# Side-chain swaps in a minibinder against a fungal thioesterase domain

The binder covers a patch of helices and loops on a thioesterase domain-containing protein from Agaricales, where aromatic and aliphatic side chains lie among acidic ones.

Target sequence: MASSTKDFDSGSGKELDISLEVSNIAGNASPDIKAFVANPLWIANSETSFAIKIAKNIVVTEVSILPKNEEPLKKEARVVCEMAVTEDMLNGGGKIHGGCSATLVDICTSYALIAYNMAVIGEATPSVSQAINMVYHSPADLGDKLKIVNTTMSVGARAMSARCEIWNASQHRLVASGTHITMQPSLPKSKL

Starting minibinder, 83 residues: MRPENSKPATLEEFRLIRRLAERALILSGSSREDARRSVAEAIDRVERESGFRFSDLSVRMLMRAIEFLMRGGDPSKYRPLRD

Folding the sequences together gives this model.
Amino acid sequence: MASSTKDFDSGSGKELDISLEVSNIAGNASPDIKAFVANPLWIANSETSFAIKIAKNIVVTEVSILPKNEEPLKKEARVVCEMAVTEDMLNGGGKIHGGCSATLVDICTSYALIAYNMAVIGEATPSVSQAINMVYHSPADLGDKLKIVNTTMSVGARAMSARCEIWNASQHRLVASGTHITMQPSLPKSKL
Amino acid sequence: MRPENSKPATLEEFRLIRRLAERALILSGSSREDARRSVAEAIDRVERESGFRFSDLSVRMLMRAIEFLMRGGDPSKYRPLRD
């Protein structure tokens, strides 16, 4: 867990409304879903979690629950994230590291799956990654602004999938794309 | 020390913070019933051990208290006046 989302100003005289100022988040998801998905504290549960420093810099800008074009009675979740490329994201050639792009796909598609499950199923439960498939299209440089677009594809009882596109909004190019397949590990024990 | 001179969280704000904490526990593997119980028990323990009532806390202090507990913090060591 990172402390950046927990650093509240004490001197302004204004109360933070739980940092639930979801008015800056586009999309039709309910305010509680936006608040949950946009705050890595609720999703990441340790300051020592892998890539927590990168996760803390991800800004959620849209959470939407939309009908699928091909099957309008079915839903998909769309979650859009933004961040800048920082020095700790670079490979030896000064471009975004391919492993960093894969990590962004992992994290950000999970936000879309969580949003879907909260909106459509009623709750989000644990899952484990089964596969991440990446295609690397073009580089991104230090300071470039990334737009990371995540859409759920299939959400079944055991398996879930989402796709991601990482766009370089500064240079107007597709940086990477990927899919994330997750599985529900096992049902929690609720009775013995 | 004492809470800041911020006004207390409203009932609706308190409910929302509690619900967010419950959802985080469910995402981590708790049942809905266990998550509700754990958050309620954590809140009750903090009030008894710290001497502060959650109804007296601002939204910011309430969020920090619950976040501390969700990370496994010891309620007897929680200091609501520490930001």

All structures and binding outcomes here are computed, and none is measured.

At the start, binder helix 1 lies across target I18, F36 and W42 and reaches the loop around A124. Helix 2 pairs with target E123, and helix 3 rests on target I18, L41 and W42. Swaps always refer to the binder. Each mutant is made from and compared with the reference, the best design so far.

## L27I + G29E + R71K

L27, in helix 1, packs against target F36, I43, I114, A124 and T125. Loop residue G29 grazes target P126, and R71 in helix 3 rests on target L41. The mutant is predicted to lower affinity sharply and is dropped. Its pose is too uncertain to read. Branching at 27 or lost glycine flexibility could be responsible, but the swaps cannot be separated.

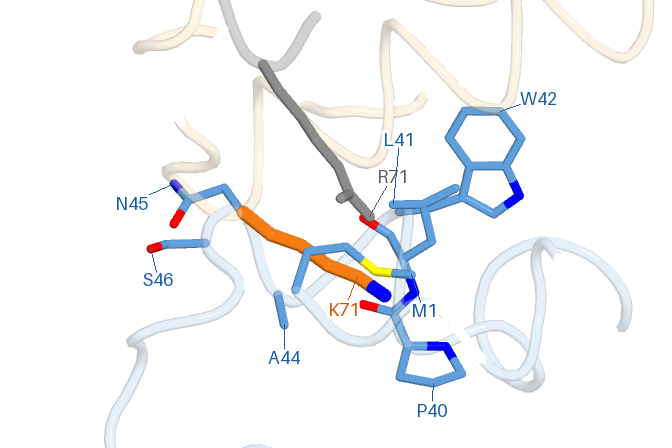
R71K near target L41, W42 and N45, overlaid on the reference pose, with the old side chain gray, the new one orange and target residues blue. These views use one predicted model apiece and draw its polar contacts as dashes; the text follows the consensus of the predictions, so the two can differ.

## L27A + R71L

Again L27 starts in the hydrophobic patch around target F36, and R71 on target L41. Following these swaps, predicted binding is greatly reduced. No reliable pose emerges. Alanine probably leaves the patch underfilled, though losing the arginine may also matter.

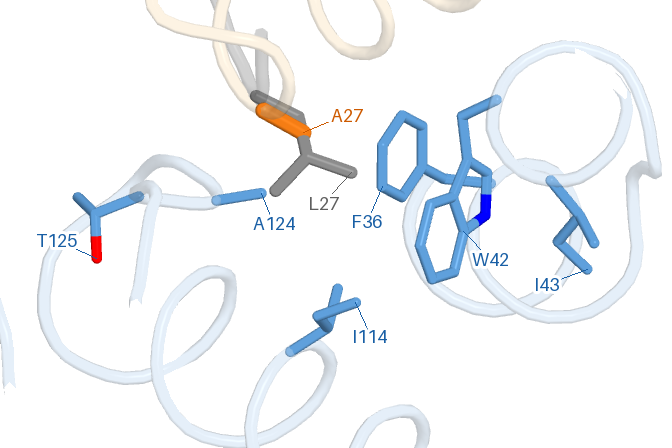
L27A with target F36, I43, I114 and A124.

## A21L + L27I + M63Y

Besides L27, this changes A21 in helix 1, which brushes target W42, and M63 in helix 3, which packs on target I18. The mutant may well bind less tightly than the reference in the model. No dependable pose explains why. All three losing mutants replace L27, which hints that leucine's shape matters, although none isolates it.

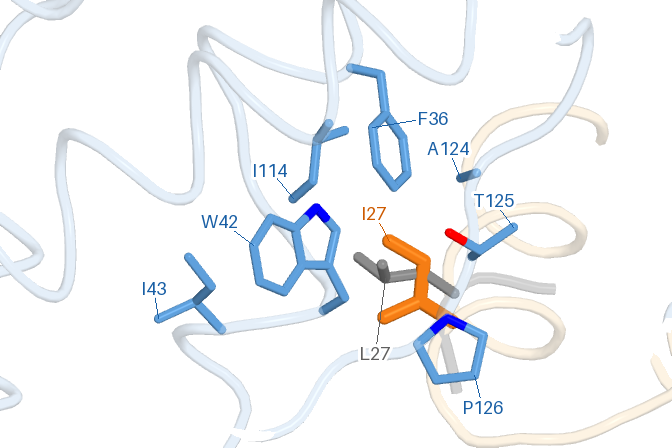
L27I with target F36, I43, I114 and A124.

## F68Y + M70L

Both sites are in helix 3: F68 has no lasting target contact, and M70 packs on target W42. The pair is scored as affinity-enhancing in the prediction and becomes the reference. The pose shifts, L70 meets target L41, and binder E67 leaves target W42. Y68 still has no steady partner. Leucine may suit this nonpolar surface as a less flexible side chain, but neither swap can take the credit alone.

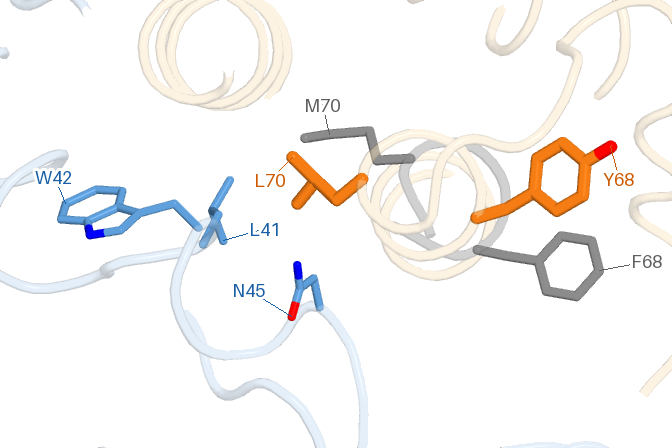
M70L and F68Y with target L41, W42 and N45.

## I66K + E67I

Neither helix 3 residue holds a steady target contact in the reference. After the swaps, computed binding falls steeply. K66 lies on target W42 and I67 on target L41, while the pose moves and binder L27 loses target T125. The added contacts do not explain the loss; putting a charge where isoleucine may support the binder's fold is one possibility.

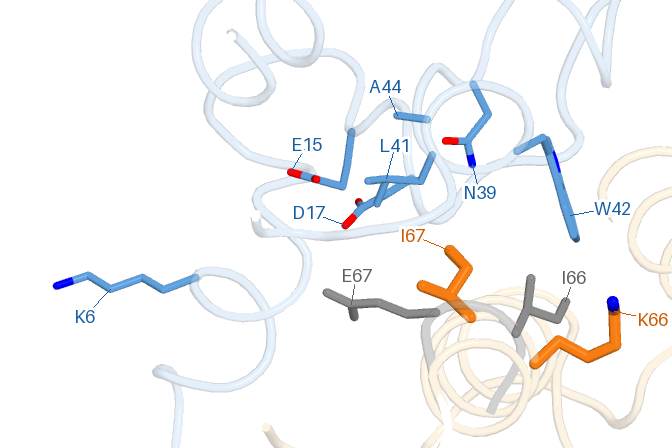
E67I and I66K with target N39, L41 and W42.

## L70H + D83W

L70 packs on target L41, while D83, at the C-terminus, has no steady partner. This mutant is expected to bind less tightly than the reference. In a shifted pose, H70 hydrogen-bonds to the backbone of target L41, and W83 stays unengaged. The polar bond may be poor compensation for leucine's packing.

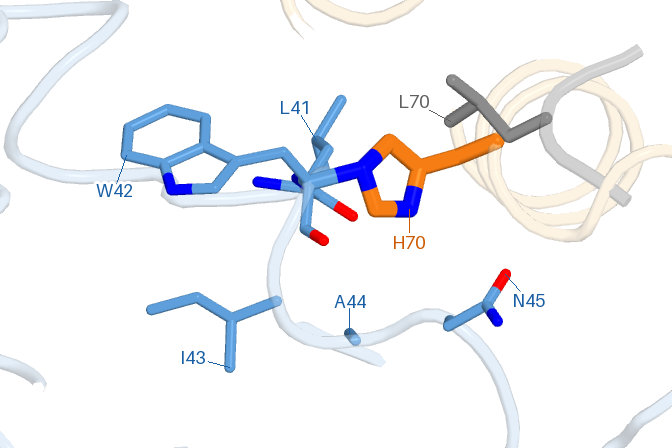
L70H with target L41, W42 and N45.

## L20N + R32H

Binder L20, in helix 1, packs on target A35 and F36. R32, in helix 2, forms a salt bridge with target E123. The prediction classes the mutant as affinity-preserving, and the reference stays. N20 touches target F36 and W42, and H32 hydrogen-bonds to target E123. As the pose shifts, helix 3 gains contacts with target L20, L41 and E47, which may offset the lost hydrophobic bulk and charge pairing.

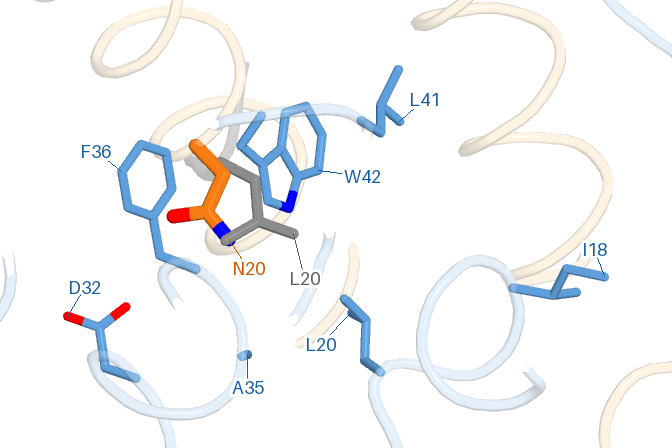
L20N with target A35, F36 and W42.

## R23Q

R23, in helix 1, lies against target F36 and M118. Following R23Q, predicted binding is enhanced, and this mutant becomes the reference. Q23 keeps both contacts, adds target E123 and A124, and hydrogen-bonds to the A124 backbone. The pose adjusts, bringing binder K7 and E13 to target D17. A neutral amide seems well suited to lying on nonpolar residues while bonding to the loop beside them.

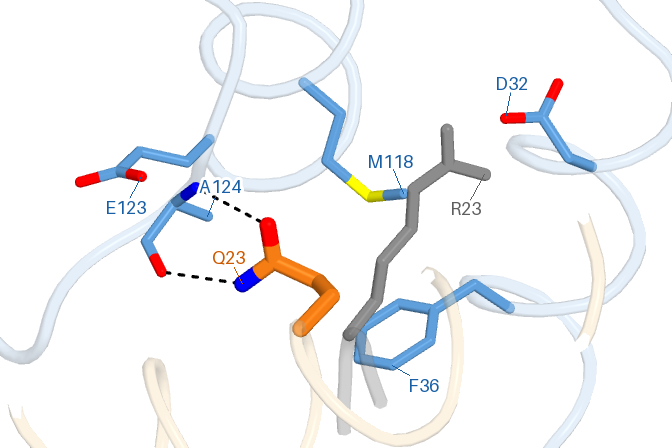
R23Q with target F36, M118, E123 and A124.

## Q23R + E67Q

Q23 holds the backbone bond to target A124, and E67 now rests on target W42. The model suggests weaker binding than the reference. R23 forms a salt bridge with target D32 but loses the backbone bond, and Q67 has no steady contact. This agrees with R23Q: the salt bridge apparently does not make up for glutamine's fit, though E67Q may contribute.

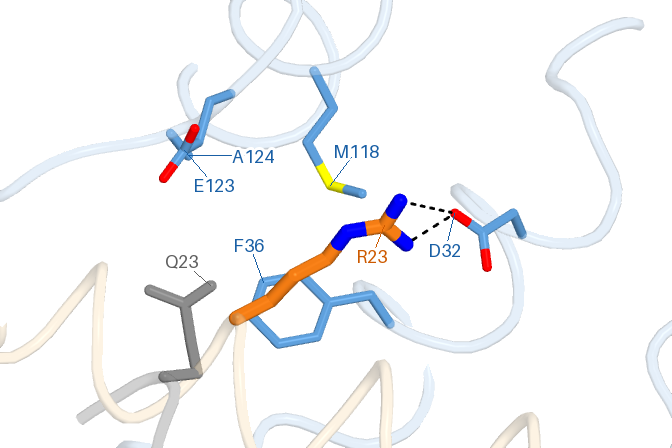
Q23R with target D32, F36, M118 and A124.

## R32K + R71K

These arginines form salt bridges, R32 with target E123 and R71 with target E47. The double swap is computed to be affinity-lowering. K32 keeps its bridge, but K71 only skims target L41 and E47. Since charge is conserved, arginine's longer reach and broader hydrogen bonding probably matter at one or both sites.

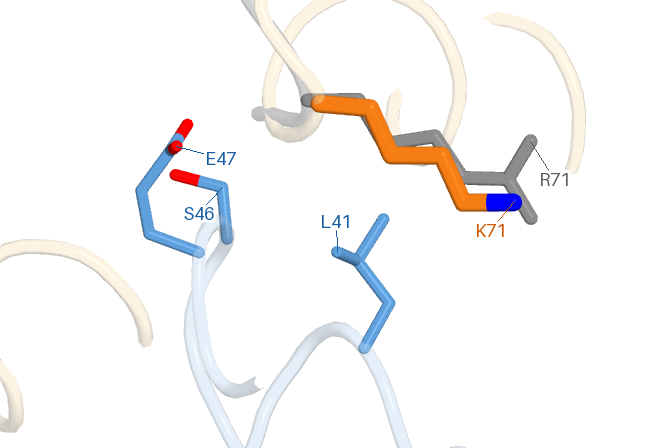
R71K with target L41, S46 and E47.

## Q23L

Q23 packs on target F36, M118, E123 and A124 and bonds to the loop backbone. With leucine there, predicted binding is much reduced. L23 retains only target F36, and the shifted binder loses its K7 and E13 contacts with target D17. Leucine has no side-chain group for a hydrogen bond, so this single swap suggests that hydrophobicity is not enough at 23.

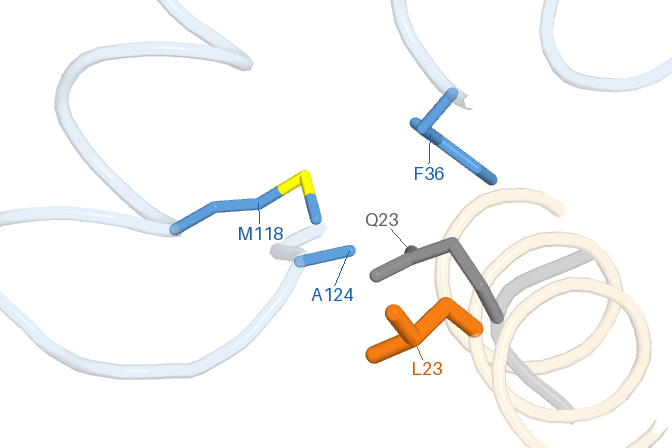
Q23L with target F36, M118 and A124, the old binder overlaid on the new pose.

## L20F + I26K

In helix 1, binder L20 contacts target D32, F36 and W42, and I26 contacts target T125. The mutant may well bind far less tightly than the reference, according to the model. It has no trustworthy pose. Phenylalanine could crowd the target's aromatic rings at a site that accepted the smaller asparagine, but I26K is an equally possible cause.

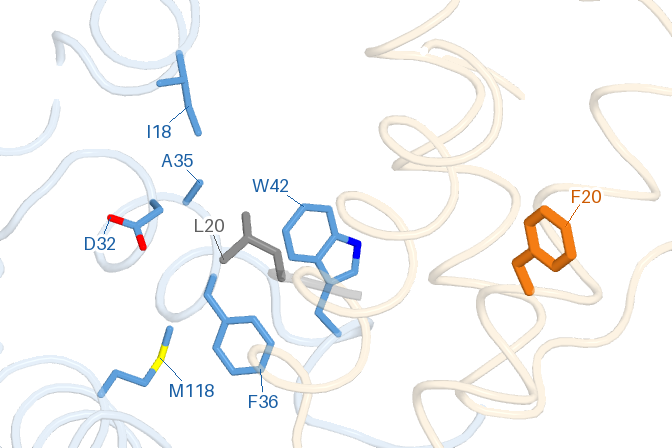
L20F with target D32, F36 and W42, overlaid on the reference pose.

## Q23R + R32E

Both residues grip the same target loop, Q23 at the A124 backbone and R32 at E123. The pair is predicted to be strongly affinity-lowering. R23 still packs there but makes no backbone bond, and E32 has no stable contact. The loss exceeds that of Q23R + E67Q, plausibly because glutamate replaces attraction to target E123 with repulsion.

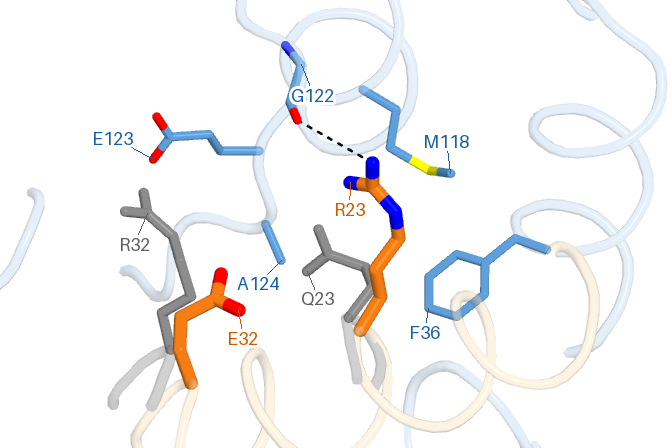
Q23R and R32E with target F36, M118, E123 and A124.

## Q23F + V59H

Q23 sits between target F36 and the A124 loop, and V59 in helix 3 packs on target D17 and I18. Following the swaps, modelled binding is greatly reduced. The binder adopts a different pose, with F23 spread across target F36, W42, I114 and A124 through P126, and H59 hardly reaching target I18. Broad aromatic packing does not appear to replace the amide's bond, though V59H may share the blame.

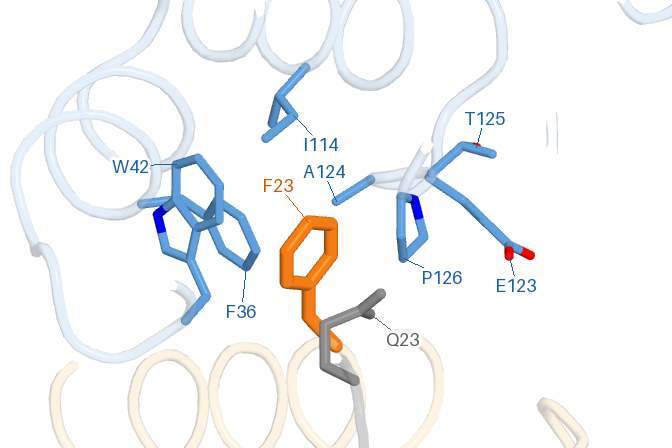
Q23F with target F36, W42, I114 and A124.

## L16A + L27M + E67V

Binder L16, in helix 1, touches target I18 and D32. L27 fills the patch at target F36, I43, I114 and A124, and E67 lies on target W42. Weaker binding than the reference is expected. In the shifted pose, A16 only grazes target L20, M27 loses target F36 and I43, and V67 moves to target I18. Thinner packing on the aromatic surface is a likely cost.

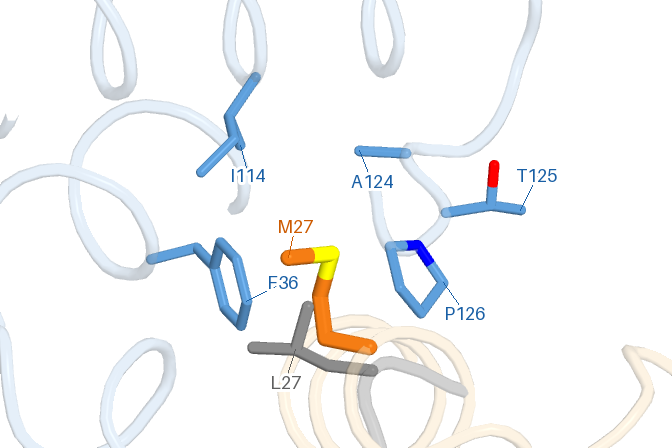
L27M with target F36, I114 and A124, the old binder overlaid on the new pose.

## I26M + E67L

I26 touches target T125, and E67 holds its carboxylate near the ring of target W42. This mutant is predicted to be affinity-enhancing and becomes the reference. M26 packs on target E123, and L67 covers both target L41 and W42. A shift also brings binder E13, L16 and I17 onto target L20. Leucine may fit this nonpolar pair better than glutamate, or the isoleucine and valine of earlier mutants, but no mutant isolates position 67.

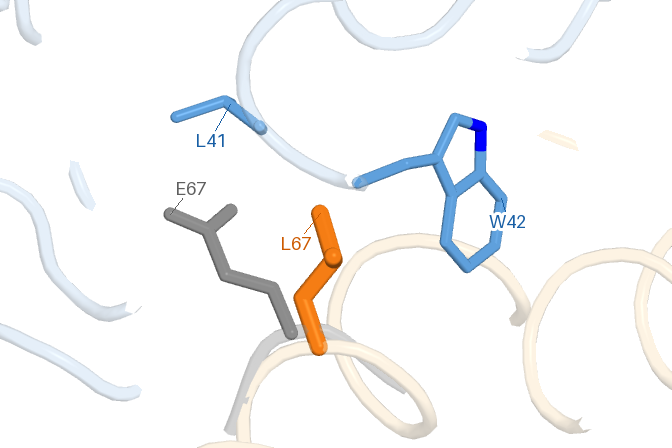
E67L with target L41 and W42, the old binder overlaid on the new pose.

## R19Y + Q23R + D83Y

R19, in helix 1, forms a salt bridge with target D32. Q23 now bonds to the backbone of both target G122 and A124, and D83 has no steady contact. After these swaps, computed binding drops sharply. The pose is unresolved, but removing two polar anchors from one helix is a plausible cause.

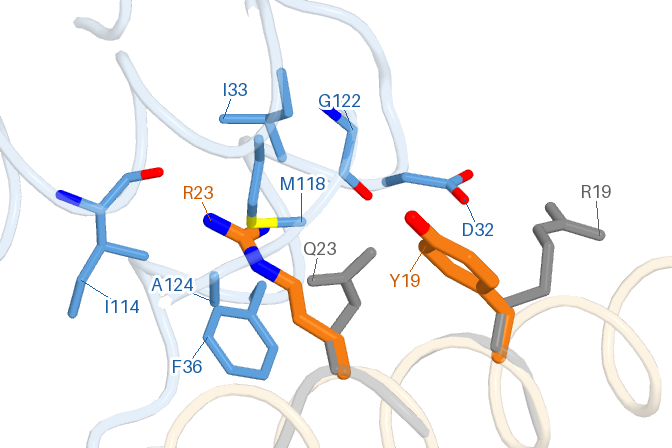
Q23R and R19Y with target D32, F36, G122 and A124, overlaid on the reference pose.

## S28Q + M61Q + L81K

S28, in helix 1, just reaches target N45. M61 in helix 3 has no steady partner, and L81 in the tail packs on target F8. The mutant may well bind more tightly than the reference, the model suggests, and it is carried forward. Q28 hydrogen-bonds to target N45, Q61 stays unengaged, and K81 brushes target D9. Binder R60 and R64 lose target E15 and F8, respectively. Glutamine's extra reach at 28 may explain the gain, though the other swaps could contribute.

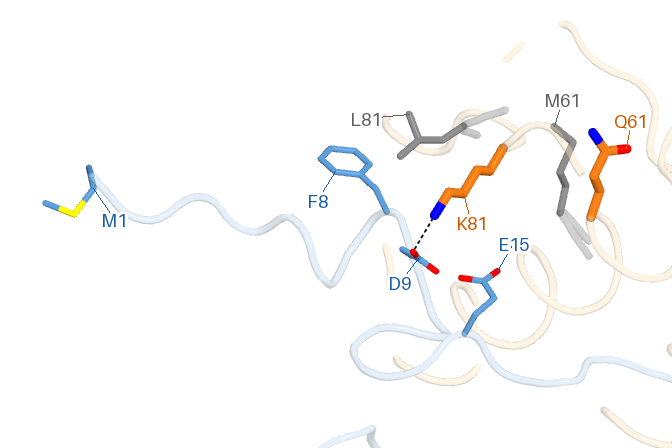
L81K and M61Q with target F8, D9 and E15.

## What this target wants from a binder

The best design carries R23Q + I26M + S28Q + M61Q + E67L + F68Y + M70L + L81K. It is predicted to bind far better than the start, with a confidently modelled interface.

Final sequence: MRPENSKPATLEEFRLIRRLAEQALMLQGSSREDARRSVAEAIDRVERESGFRFSDLSVRQLMRAILYLLRGGDPSKYRPKRD

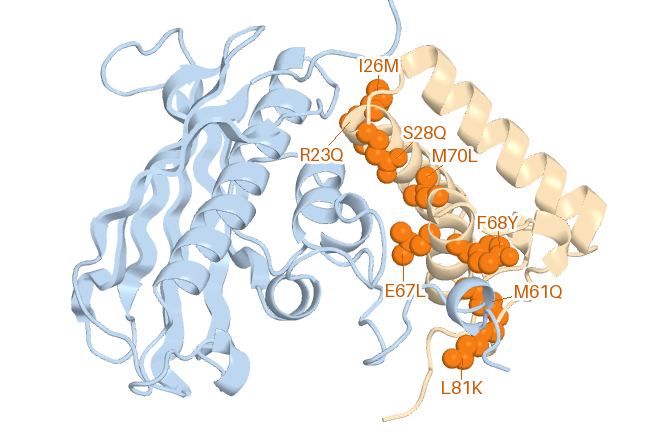
The whole final complex, with the target pale blue, the binder pale orange and side chains that differ from the start as orange spheres.

The predictions favor a nonpolar center with polar anchors around it. In binder helix 1, L20 and A24 cover target F36 and W42, while L27 fills the patch at target F36, I43 and I114. In helix 3, M63, I66, L67 and L70 gather on target W42, with L67 also covering target L41.

The clearest preference is for glutamine at binder 23, which packs on target F36 and M118 and bonds to the backbone of G122 and A124. The favored design also has glutamine at 28 for target N45, and arginines at 19 for target D32, at 32 for target E123, and at 71 for the target backbone at L41, A44 and N45. The evidence for these comes from combined swaps, and asparagine at 20 with histidine at 32 is tolerated.

The predictions argue against arginine or purely hydrophobic residues at 23 and, less directly, against replacing L27, placing an acid at 32, shortening R71 to lysine, or introducing lysine at 66 or histidine at 70. Added contacts can accompany weaker predicted binding, so what appears to count is how well each side chain matches the surface it meets.